# Nanobody substitutions against a Paraburkholderia ASCH domain-containing protein

The target is an ASCH domain-containing protein from Paraburkholderia.

Target sequence: MTTQDRLLEKYRSQSVGPTGGEMYIESEVALRIPADCEDADAAIIGVETFTITPGSTYSHLDGIADYSPSVQRTWGEYRRRCNKSAHEFMQEMLVQKGRNTYFSFVIIDSSEYENEPG

Starting nanobody, numbered sequentially rather than by an antibody scheme: QVQLQESGGGLEQAGDSLRLSCAASGLTISRHVMGWFRQAPGKEREFVAYIGFSGRTTYYTNSVKGRFTISRDNAKNTVYLQMNSLKPEDTAVYYCARFSGTGDVEDEDAYAYWGQGTQVTVSS

In silico complex, binder last:
Amino acid sequence: MTTQDRLLEKYRSQSVGPTGGEMYIESEVALRIPADCEDADAAIIGVETFTITPGSTYSHLDGIADYSPSVQRTWGEYRRRCNKSAHEFMQEMLVQKGRNTYFSFVIIDSSEYENEPG
Amino acid sequence: QVQLQESGGGLEQAGDSLRLSCAASGLTISRHVMGWFRQAPGKEREFVAYIGFSGRTTYYTNSVKGRFTISRDNAKNTVYLQMNSLKPEDTAVYYCARFSGTGDVEDEDAYAYWGQGTQVTVSS
């Protein structure tokens, strides 16, 4: 069980999506996830934004964030920057996309951290 | 060092099927949004399809919807483009790429790390 699986399990009752499939977490609840990641020594490295209504899942093509590192950083600094950026991004998406906004995530821990060229 | 290597291109007849592969090294494809683009002779490179972080969210340009399917195999660290019902208009060099930062997934400028491309030629 990955750190992502353990961390997101508490949000399962506040998410939608097929059983055993992608978890789409309701936007207002999801705003707590960056703080949860800090507490669990984990970083949000990817966010996707959706509008979900009964019978419809709409992917926002301009609602995607990938926080792959462009500059070498310590894990702690990288984690804090990612989680802060994800929080700000989700707040912006809530304003721009409005009600029925959902997010999906990619979350890693320090053992999964890589430096990639920008 | 990040590398993306496309393969599987070739000469096909209209109506045929072909599967392209994009093998990645130096990155974990399940952590990124990945896309396919194509460039026909004398034209600008255009978006074909993307696959989201989970591997389940996909989107296709209108001209390929219902004919092409993007997928991935995380164990092989490989993204695929299944191309069915090929048309002469599908003739192009096909590139895979990794999305980077924030932006529109249809915009090639929102992608870093590009493969060298694989040629697909469809004769009428």
């Amino acid at each position: 069980m990955t750190t992502q699986d353990r961390l997101l399990e508490k949000y399962r009752s506040q998410s939608v999506g097929p059983t055993g499939g992608e978890m789409y977490i309701e936007s207002e609840v999801a705003l707590r996830i960056p703080a949860d990641c800090e507490d669990a020594d984990a970083a949000i490295i990817g966010v996707e934004t959706f509008t979900i209504t009964p019978g419809s899942t709409y992917s926002h093509l301009d609602g995607i964030a990938d926080y792959s590192p462009s500059v070498q950083r310590t894990w702690g600094e990288y984690r804090r920057r990612c989680n802060k950026s994800a929080h700000e991004f989700m707040q912006e998406m809530l304003v721009q996309k409005g009600r029925n906004t959902y997010f999906s995530f990619v979350i890693i821990d320090s053992s999964e951290y890589e430096n990639e060229p920008g | 060092q990040v590398q993306l290597q496309e393969s599987g291109g070739g000469l096909e007849q209209a109506g045929d099927s072909l599967r392209l592969s994009c093998a990645a090294s130096g990155l974990t494809i399940s952590r990124h949004v990945m896309g396919w683009f194509r460039q026909a002779p004398g034209k600008e490179r255009e978006f074909v399809a993307y696959i989201g972080f989970s591997g389940r969210t996909t989107y296709y340009t209108n001209s390929v919807k219902g004919r092409f399917t993007i997928s991935r195999d995380n164990a092989k660290n490989t993204v695929y483009l299944q191309m069915n019902s090929l048309k002469p208009e599908d003739t192009a060099v096909y590139y895979c790429a990794r999305f980077s930062g924030t932006g529109d997934v249809e915009d090639e400028d929102a992608y870093a790390y590009w493969g060298q491309g694989t040629q697909v030629t469809v004769s009428s």

All structures and binding outcomes here are computed predictions, not measurements.

## Trial 1: F99M

Phe99, in the binder's CDR3, rests against target Ile64 and Asp66. With F99M, predicted binding holds about steady. Methionine keeps the Ile64 contact but loses Asp66, suggesting that a flexible hydrophobic chain can do much of the ring's work. The parent sequence, the best design so far, keeps Phe99.

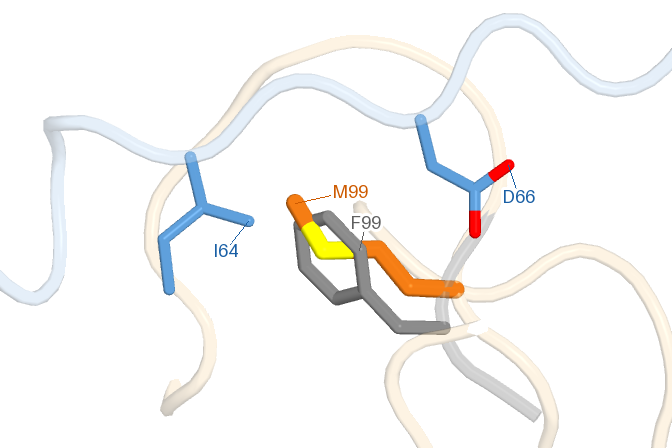
F99M beside target Ile64 and Asp66, with the old side chain gray, the new one orange and target residues blue. Here and below, any dashes link polar atoms that lie close in one sampled model; the text follows the consensus of the predictions, so the two can differ.

## Trial 2: Y113W

CDR3 Tyr113 only grazes target Glu116 and Gly118. Relative to the parent sequence, Y113W leaves the modeled association essentially unaltered. Trp113 and binder Val2 both meet target Pro117, while binder Arg31 loses its salt bridge to target Glu112. These changes may cancel out, and Tyr113 stays.

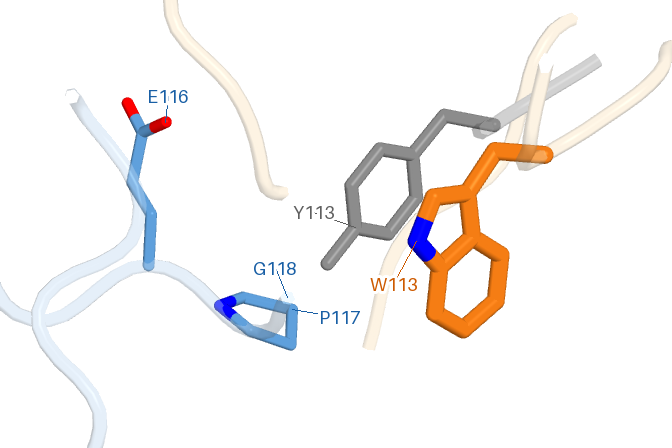
Y113W with target Glu116, Pro117 and Gly118.

## Trial 3: G101S and T102V

In CDR3, Gly101 forms a backbone-to-backbone hydrogen bond with target Asp66, and Thr102 lies against target Ala65 and Phe89. Modeling suggests that, upon G101S and T102V, the binder gains affinity.

The old contacts persist, and Val102 also reaches target Tyr67. New hydrogen bonds join the backbones of binder Gly103 and target Ile64, and the backbone of binder Thr28 to target Glu116. Replacing threonine's hydroxyl with a methyl plausibly suits this nonpolar patch, although neither substitution is tested alone. Both are carried forward.

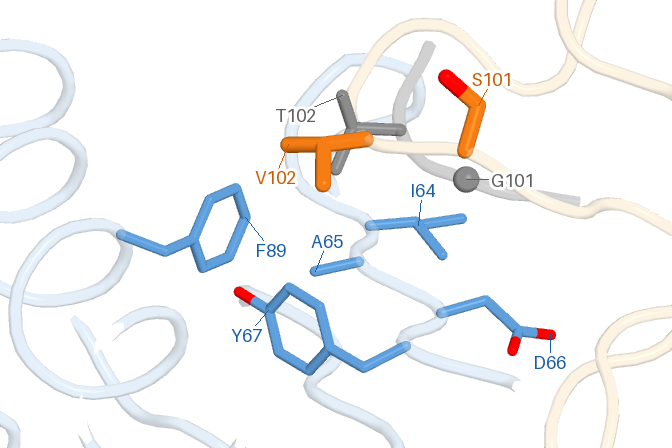
G101S and T102V with target Ile64, Ala65, Asp66, Tyr67 and Phe89.

## Trial 4: V102K

Binder Val102 sits among target Ala65, Tyr67 and Phe89. With V102K, predicted binding weakens sharply. Lysine forms a salt bridge with target Glu92 but loses Tyr67, and the backbone bond from binder Gly103 to target Ile64 disappears. The ion pair apparently cannot make up for a compact hydrophobic fit, so Val102 stays.

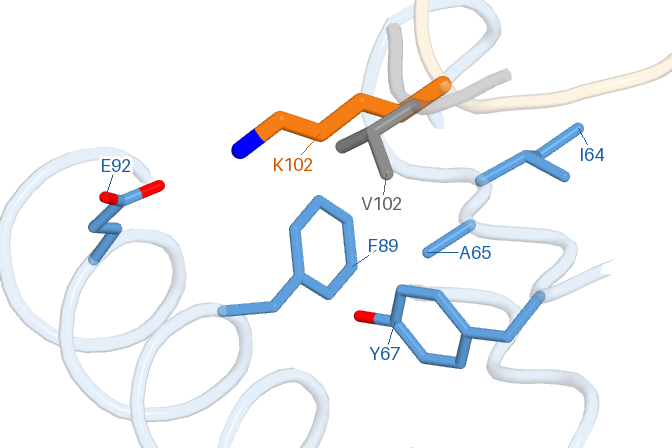
V102K with target Ile64, Ala65, Tyr67, Phe89 and Glu92.

## Trial 5: R98I

CDR3 Arg98 makes only light contact with target Ser68 and Gly118. Relative to the parent sequence, R98I weakens the predicted association. Isoleucine finds no lasting partner, and binder His32 loses a hydrogen bond to target Glu116. Arginine's charge may help near the target's acidic C-terminus even without close contact. Arg98 is kept.

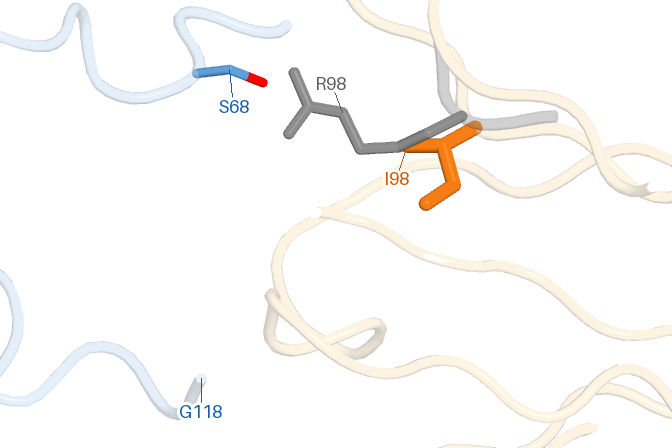
R98I with target Ser68 and Gly118.

## Trial 6: E106R

CDR3 Glu106 leans on target Leu61. Modeling suggests that E106R raises the binder's affinity. Arginine touches the same leucine, so the contacts do not explain the gain, though a positive charge may be more welcome near target Asp62. E106R joins the parent sequence.

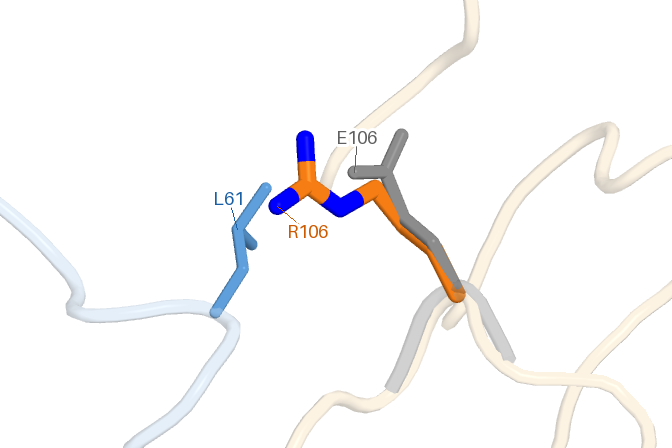
E106R beside target Leu61.

## Trial 7: S54R and R106L

CDR2 Ser54 touches and hydrogen-bonds to target Glu22, while binder Arg106 contacts target Leu61. With S54R and R106L, computed binding weakens.

Arg54 bonds to target Gln4 instead, and Leu106 still meets Leu61. Binder Arg56 now touches Glu22, but binder Phe53 loses its backbone hydrogen bond to target Glu48. Either the CDR2 rearrangement or the lost charge at position 106 could be responsible. Neither substitution is kept.

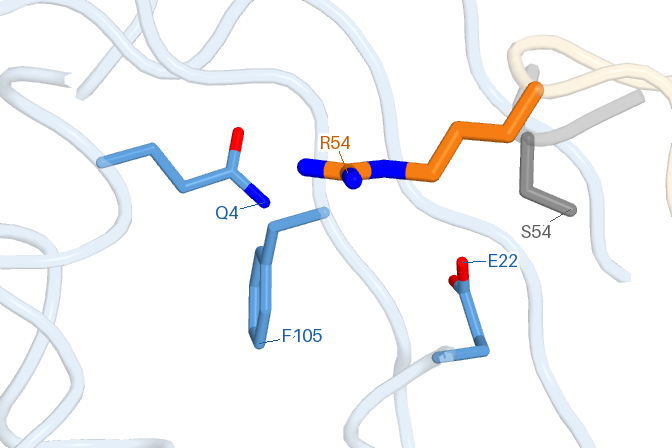
S54R with target Gln4, Glu22 and Phe105.

## Trial 8: R98F and F99I

In the current parent sequence, Arg98 hydrogen-bonds to the backbone of target Ser68, and Phe99 covers target Ile64 and Asp66. Together, R98F and F99I greatly weaken the modeled association.

Phe98 has no stable contact, Ile99 retains only Asp66, and binder Arg31 loses a salt bridge to target Glu116. New contacts with target Ser59 and Ser68 do not compensate. Losing both the charge and the Ile64 packing is a plausible cause, and the pair is dropped.

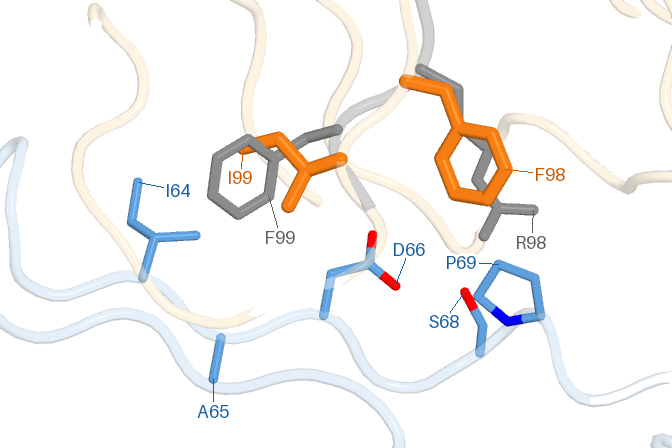
R98F and F99I with target Ile64, Ala65, Asp66, Ser68 and Pro69.

## Trial 9: S101R and G103D

Binder Ser101 and Gly103 pair their backbones with those of target Asp66 and Ile64, respectively. Modeling suggests that, upon S101R and G103D, the binder loses much of its affinity.

Both backbone bonds vanish, leaving the new residues skimming the surface, and salt bridges rearrange elsewhere. Larger side chains probably hold the loop off the target strand, and Asp103 may also be repelled by target Asp62. The parent sequence stands.

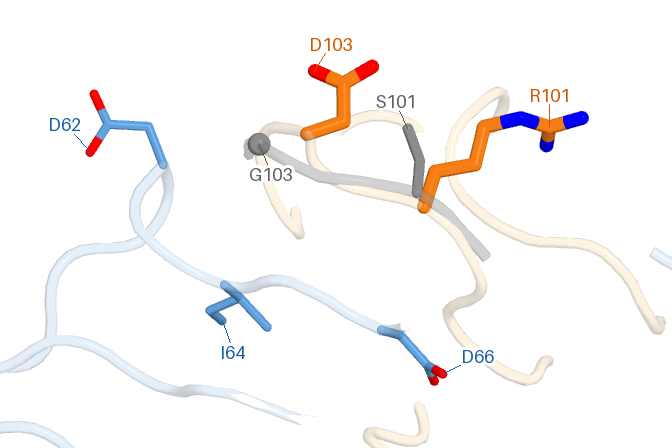
S101R and G103D with target Asp62, Ile64 and Asp66.

## Trial 10: Y59K and D104T

CDR2 Tyr59 lies against target Leu61, and CDR3 Asp104 against target Asp62. With Y59K and D104T, predicted binding falls steeply.

Lys59 still touches Leu61 and adds a hydrogen bond to the backbone of target Ser59, while Thr104 only brushes Leu61 and Asp62. Binder Tyr50 and Thr57 also gain contacts, so the loss is not readily explained. The aromatic ring or aspartate's influence on loop shape may matter. Neither substitution is retained.

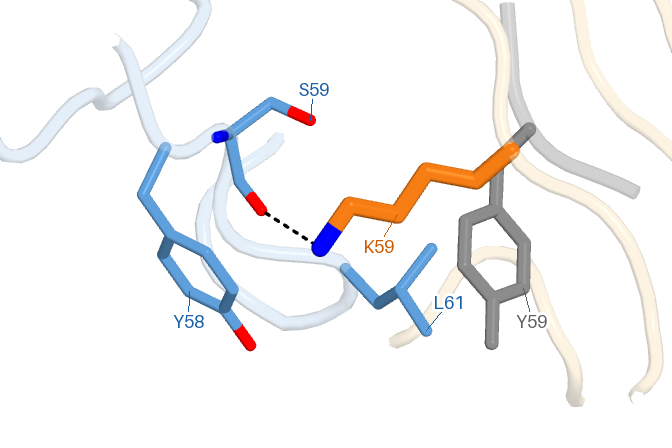
Y59K with target Tyr58, Ser59 and Leu61.

## Trial 11: G103P and V105D

Binder Gly103 bonds to the backbone of target Ile64, while binder Val105 bonds to that of target Leu61 and nestles against both residues. Relative to the parent sequence, G103P and V105D weaken the computed association.

The binder shifts position, neither new residue holds a contact, and binder Tyr50 leaves Leu61 and Ile64. Proline lacks a backbone NH to donate, and aspartate suits a hydrophobic surface poorly, so either could dislodge the loop. Both are discarded.

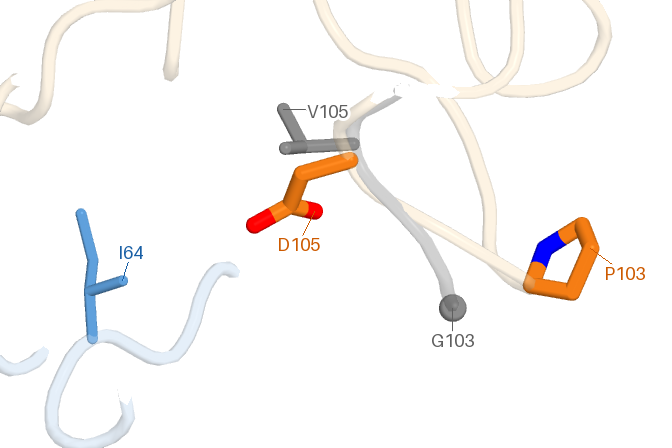
G103P and V105D near target Ile64, with the old binder laid onto the new pose.

## Trial 12: G26D and V33I

In CDR1, Gly26 is at the fringe of target Pro117 and Gly118, and Val33 just reaches target Ile64 and Asp66. Modeling suggests that, upon G26D and V33I, the binder retains about the same affinity.

Asp26 has no consistent partner. Ile33 contacts target Glu48 and Ile64 and bonds through its backbone to Asp66, but binder His32 and Ser54 each lose an interaction, perhaps offsetting the gain. The parent sequence is unchanged.

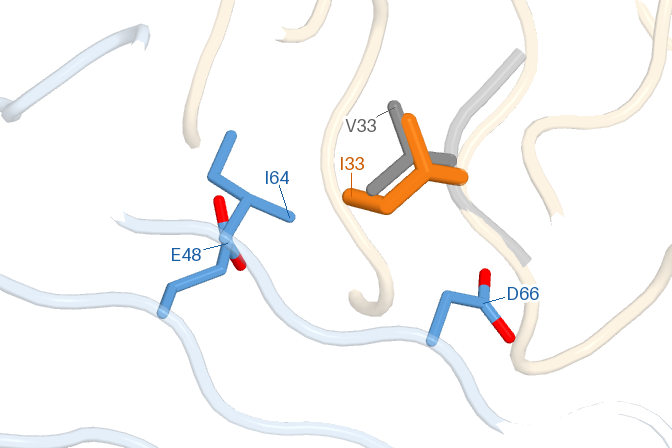
V33I with target Glu48, Ile64 and Asp66.

## Trial 13: R31H and V33K

CDR1 Arg31 touches target Ile45 and Glu112, bonds to the Glu112 backbone and forms a salt bridge with target Glu116. Binder Val33 lightly contacts target Ile64 and Asp66. With R31H and V33K, predicted binding weakens greatly.

The binder cannot be placed reliably, so its new contacts are unknown. Losing arginine's reach and charge, or crowding a lysine against Ile64, could be the cause. Neither substitution is kept.

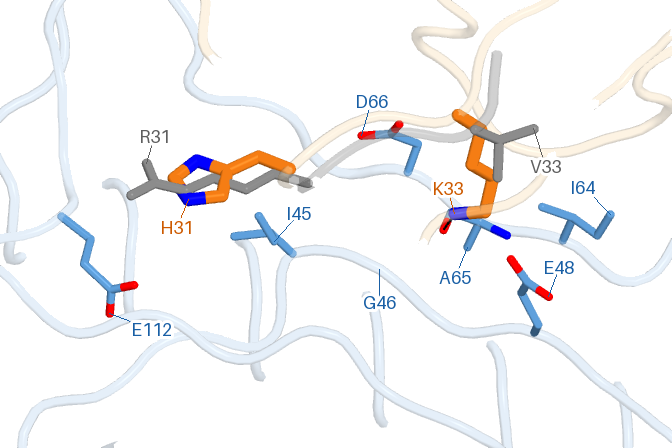
R31H and V33K with target Ile45, Glu48, Ile64, Asp66 and Glu112.

## Trial 14: H32K and S100G

CDR1 His32 hydrogen-bonds to target Asp66, Ser68 and Glu116, while CDR3 Ser100 grazes Asp66. Relative to the parent sequence, H32K and S100G strengthen the predicted association.

Lys32 rests on Ser68 without those hydrogen bonds, and Gly100 has only faint contact with target Asp66 and Pro69. Binder Arg98 takes over the Glu116 salt bridge from binder Arg31, which now bonds to target Gln4, and binder Phe53 gains contact with target Ile64. The benefit may come from added positive charge or from neighbors settling better. Both substitutions are carried forward.

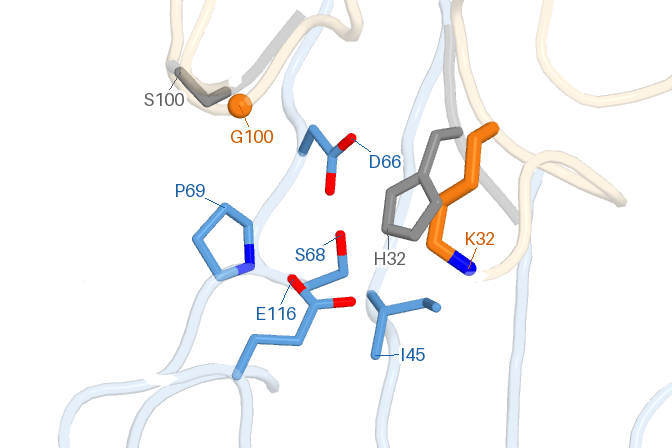
H32K and S100G with target Ile45, Asp66, Ser68, Pro69 and Glu116.

## Trial 15: V102M

Binder Val102 contacts target Ala65, Tyr67 and Phe89. Modeling suggests that V102M causes a large loss of affinity. Methionine misses Tyr67, as lysine does, and binder Arg98 and Tyr113 lose their links to target Glu116. Hydrophobicity alone seems insufficient here, and a short, branched shape probably matters too. Val102 remains.

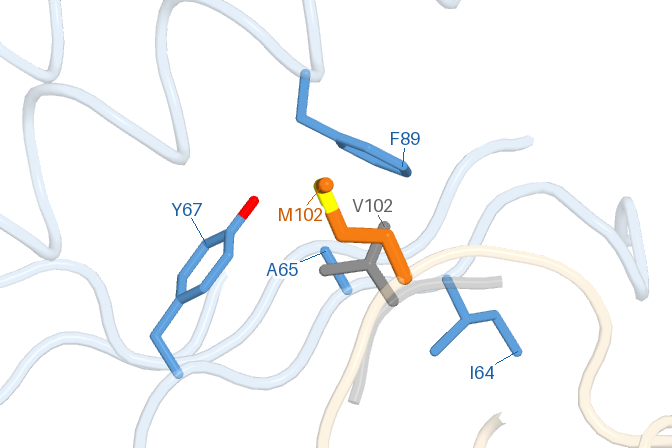
V102M with target Ile64, Ala65, Tyr67 and Phe89.

## Trial 16: F99L and V105G

Binder Phe99 meets target Ile64 and Asp66, while binder Val105 touches target Leu61 and Ile64 and shares a backbone bond with Leu61. With F99L and V105G, computed binding drops sharply. No dependable arrangement of the complex emerges. Shrinking both side chains may uncover Ile64, and glycine may loosen the loop. The pair is dropped.

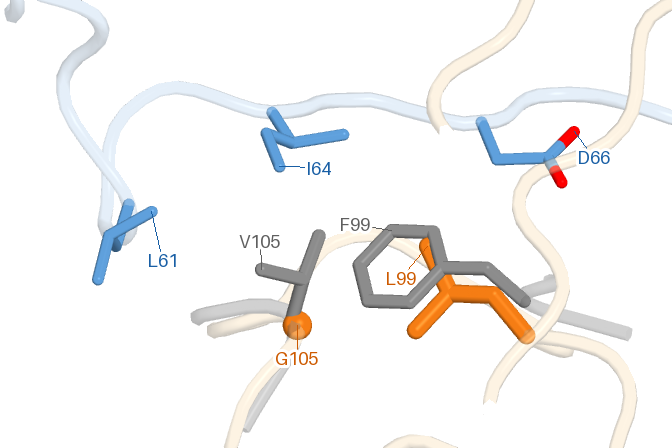
F99L and V105G with target Leu61, Ile64 and Asp66.

## Trial 17: V105L and R106Y

Binder Val105 and Arg106 both lie against target Leu61, with Val105 also reaching target Ile64. Relative to the parent sequence, V105L and R106Y greatly weaken the modeled association. The binder's placement is too uncertain to assign contacts. Leucine may fit valine's space poorly, or the lost positive charge may matter. Neither is adopted.

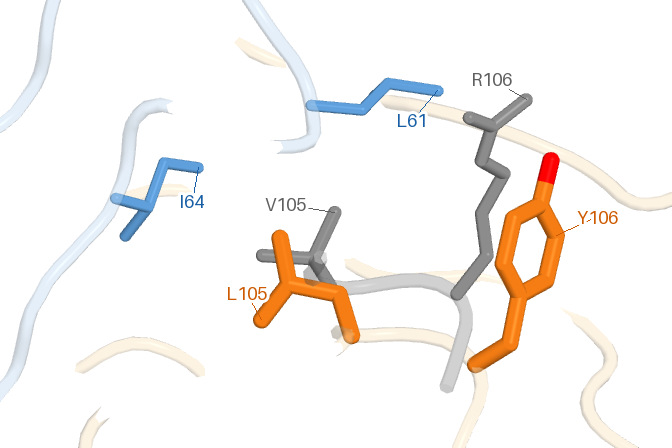
V105L and R106Y with target Leu61 and Ile64.

## Trial 18: D104E and R106H

Binder Asp104 touches target Asp62, and binder Arg106 touches target Leu61. Modeling suggests that, upon D104E and R106H, the binder loses much of its affinity.

Both contacts survive, but Glu104 brings its negative charge close to Asp62, and binder Arg98 loses its salt bridge to target Glu116. Repulsion is a likely contributor, perhaps compounded by replacing arginine with a mostly neutral histidine. The parent sequence stands.

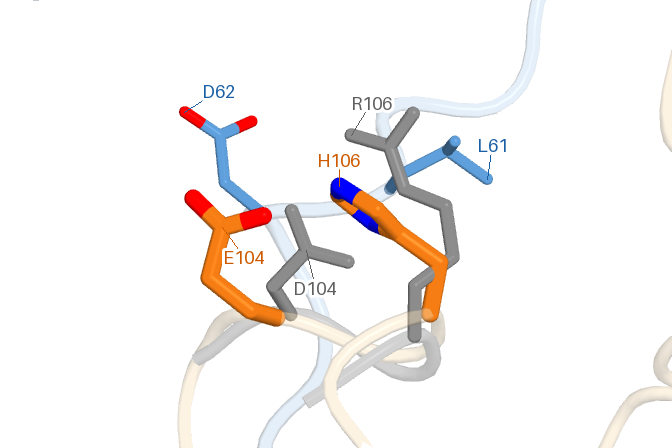
D104E and R106H with target Leu61 and Asp62.

## Final design

The best design carries H32K, S100G, G101S, T102V and E106R. It is predicted to bind far better than the starting nanobody, with a confidently modeled interface.

Final sequence: QVQLQESGGGLEQAGDSLRLSCAASGLTISRKVMGWFRQAPGKEREFVAYIGFSGRTTYYTNSVKGRFTISRDNAKNTVYLQMNSLKPEDTAVYYCARFGSVGDVRDEDAYAYWGQGTQVTVSS

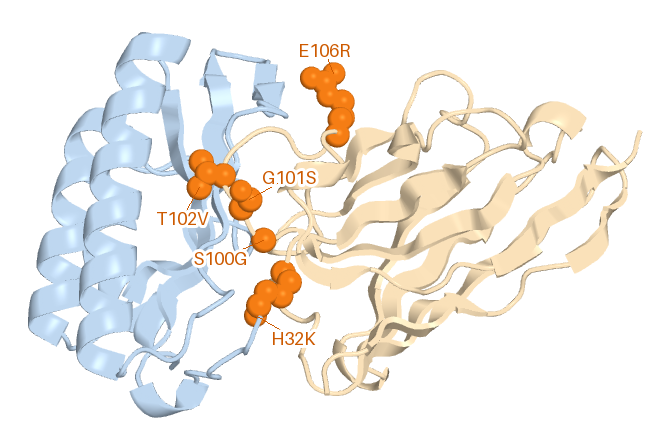
The final complex, with the target pale blue, the binder pale orange and side chains that differ from the start as orange spheres.

## What this target wants from a binder

The predictions favor a CDR3 that runs closely along target Leu61 to Asp66, held by backbone hydrogen bonds from binder positions 101, 103 and 105. That arrangement goes with a small residue at 101, glycine at 103 and valine at 105. The clearest side-chain preference is for valine at 102, against target Ala65, Tyr67 and Phe89.

Binder Tyr50, Phe53, Tyr59 and Phe99 supply aromatic cover around target Leu61 and Ile64, with methionine tolerated at 99. Binder Ser54 adds a hydrogen bond to target Glu22. Around this core, the models favor arginine at binder positions 31 and 98, paired with target Glu112 and Glu116, and at 106. Binder Lys32 and Gly100 are favored as a pair.

The predictions argue against long side chains at 102 and against removing Arg98. Evidence from paired substitutions only also disfavors bulk at 101 and 103, and replacing Asp104 or Val105. Positive charge is no general remedy on this acidic target, since a new salt bridge can accompany much weaker predicted binding when close packing and backbone pairing are lost.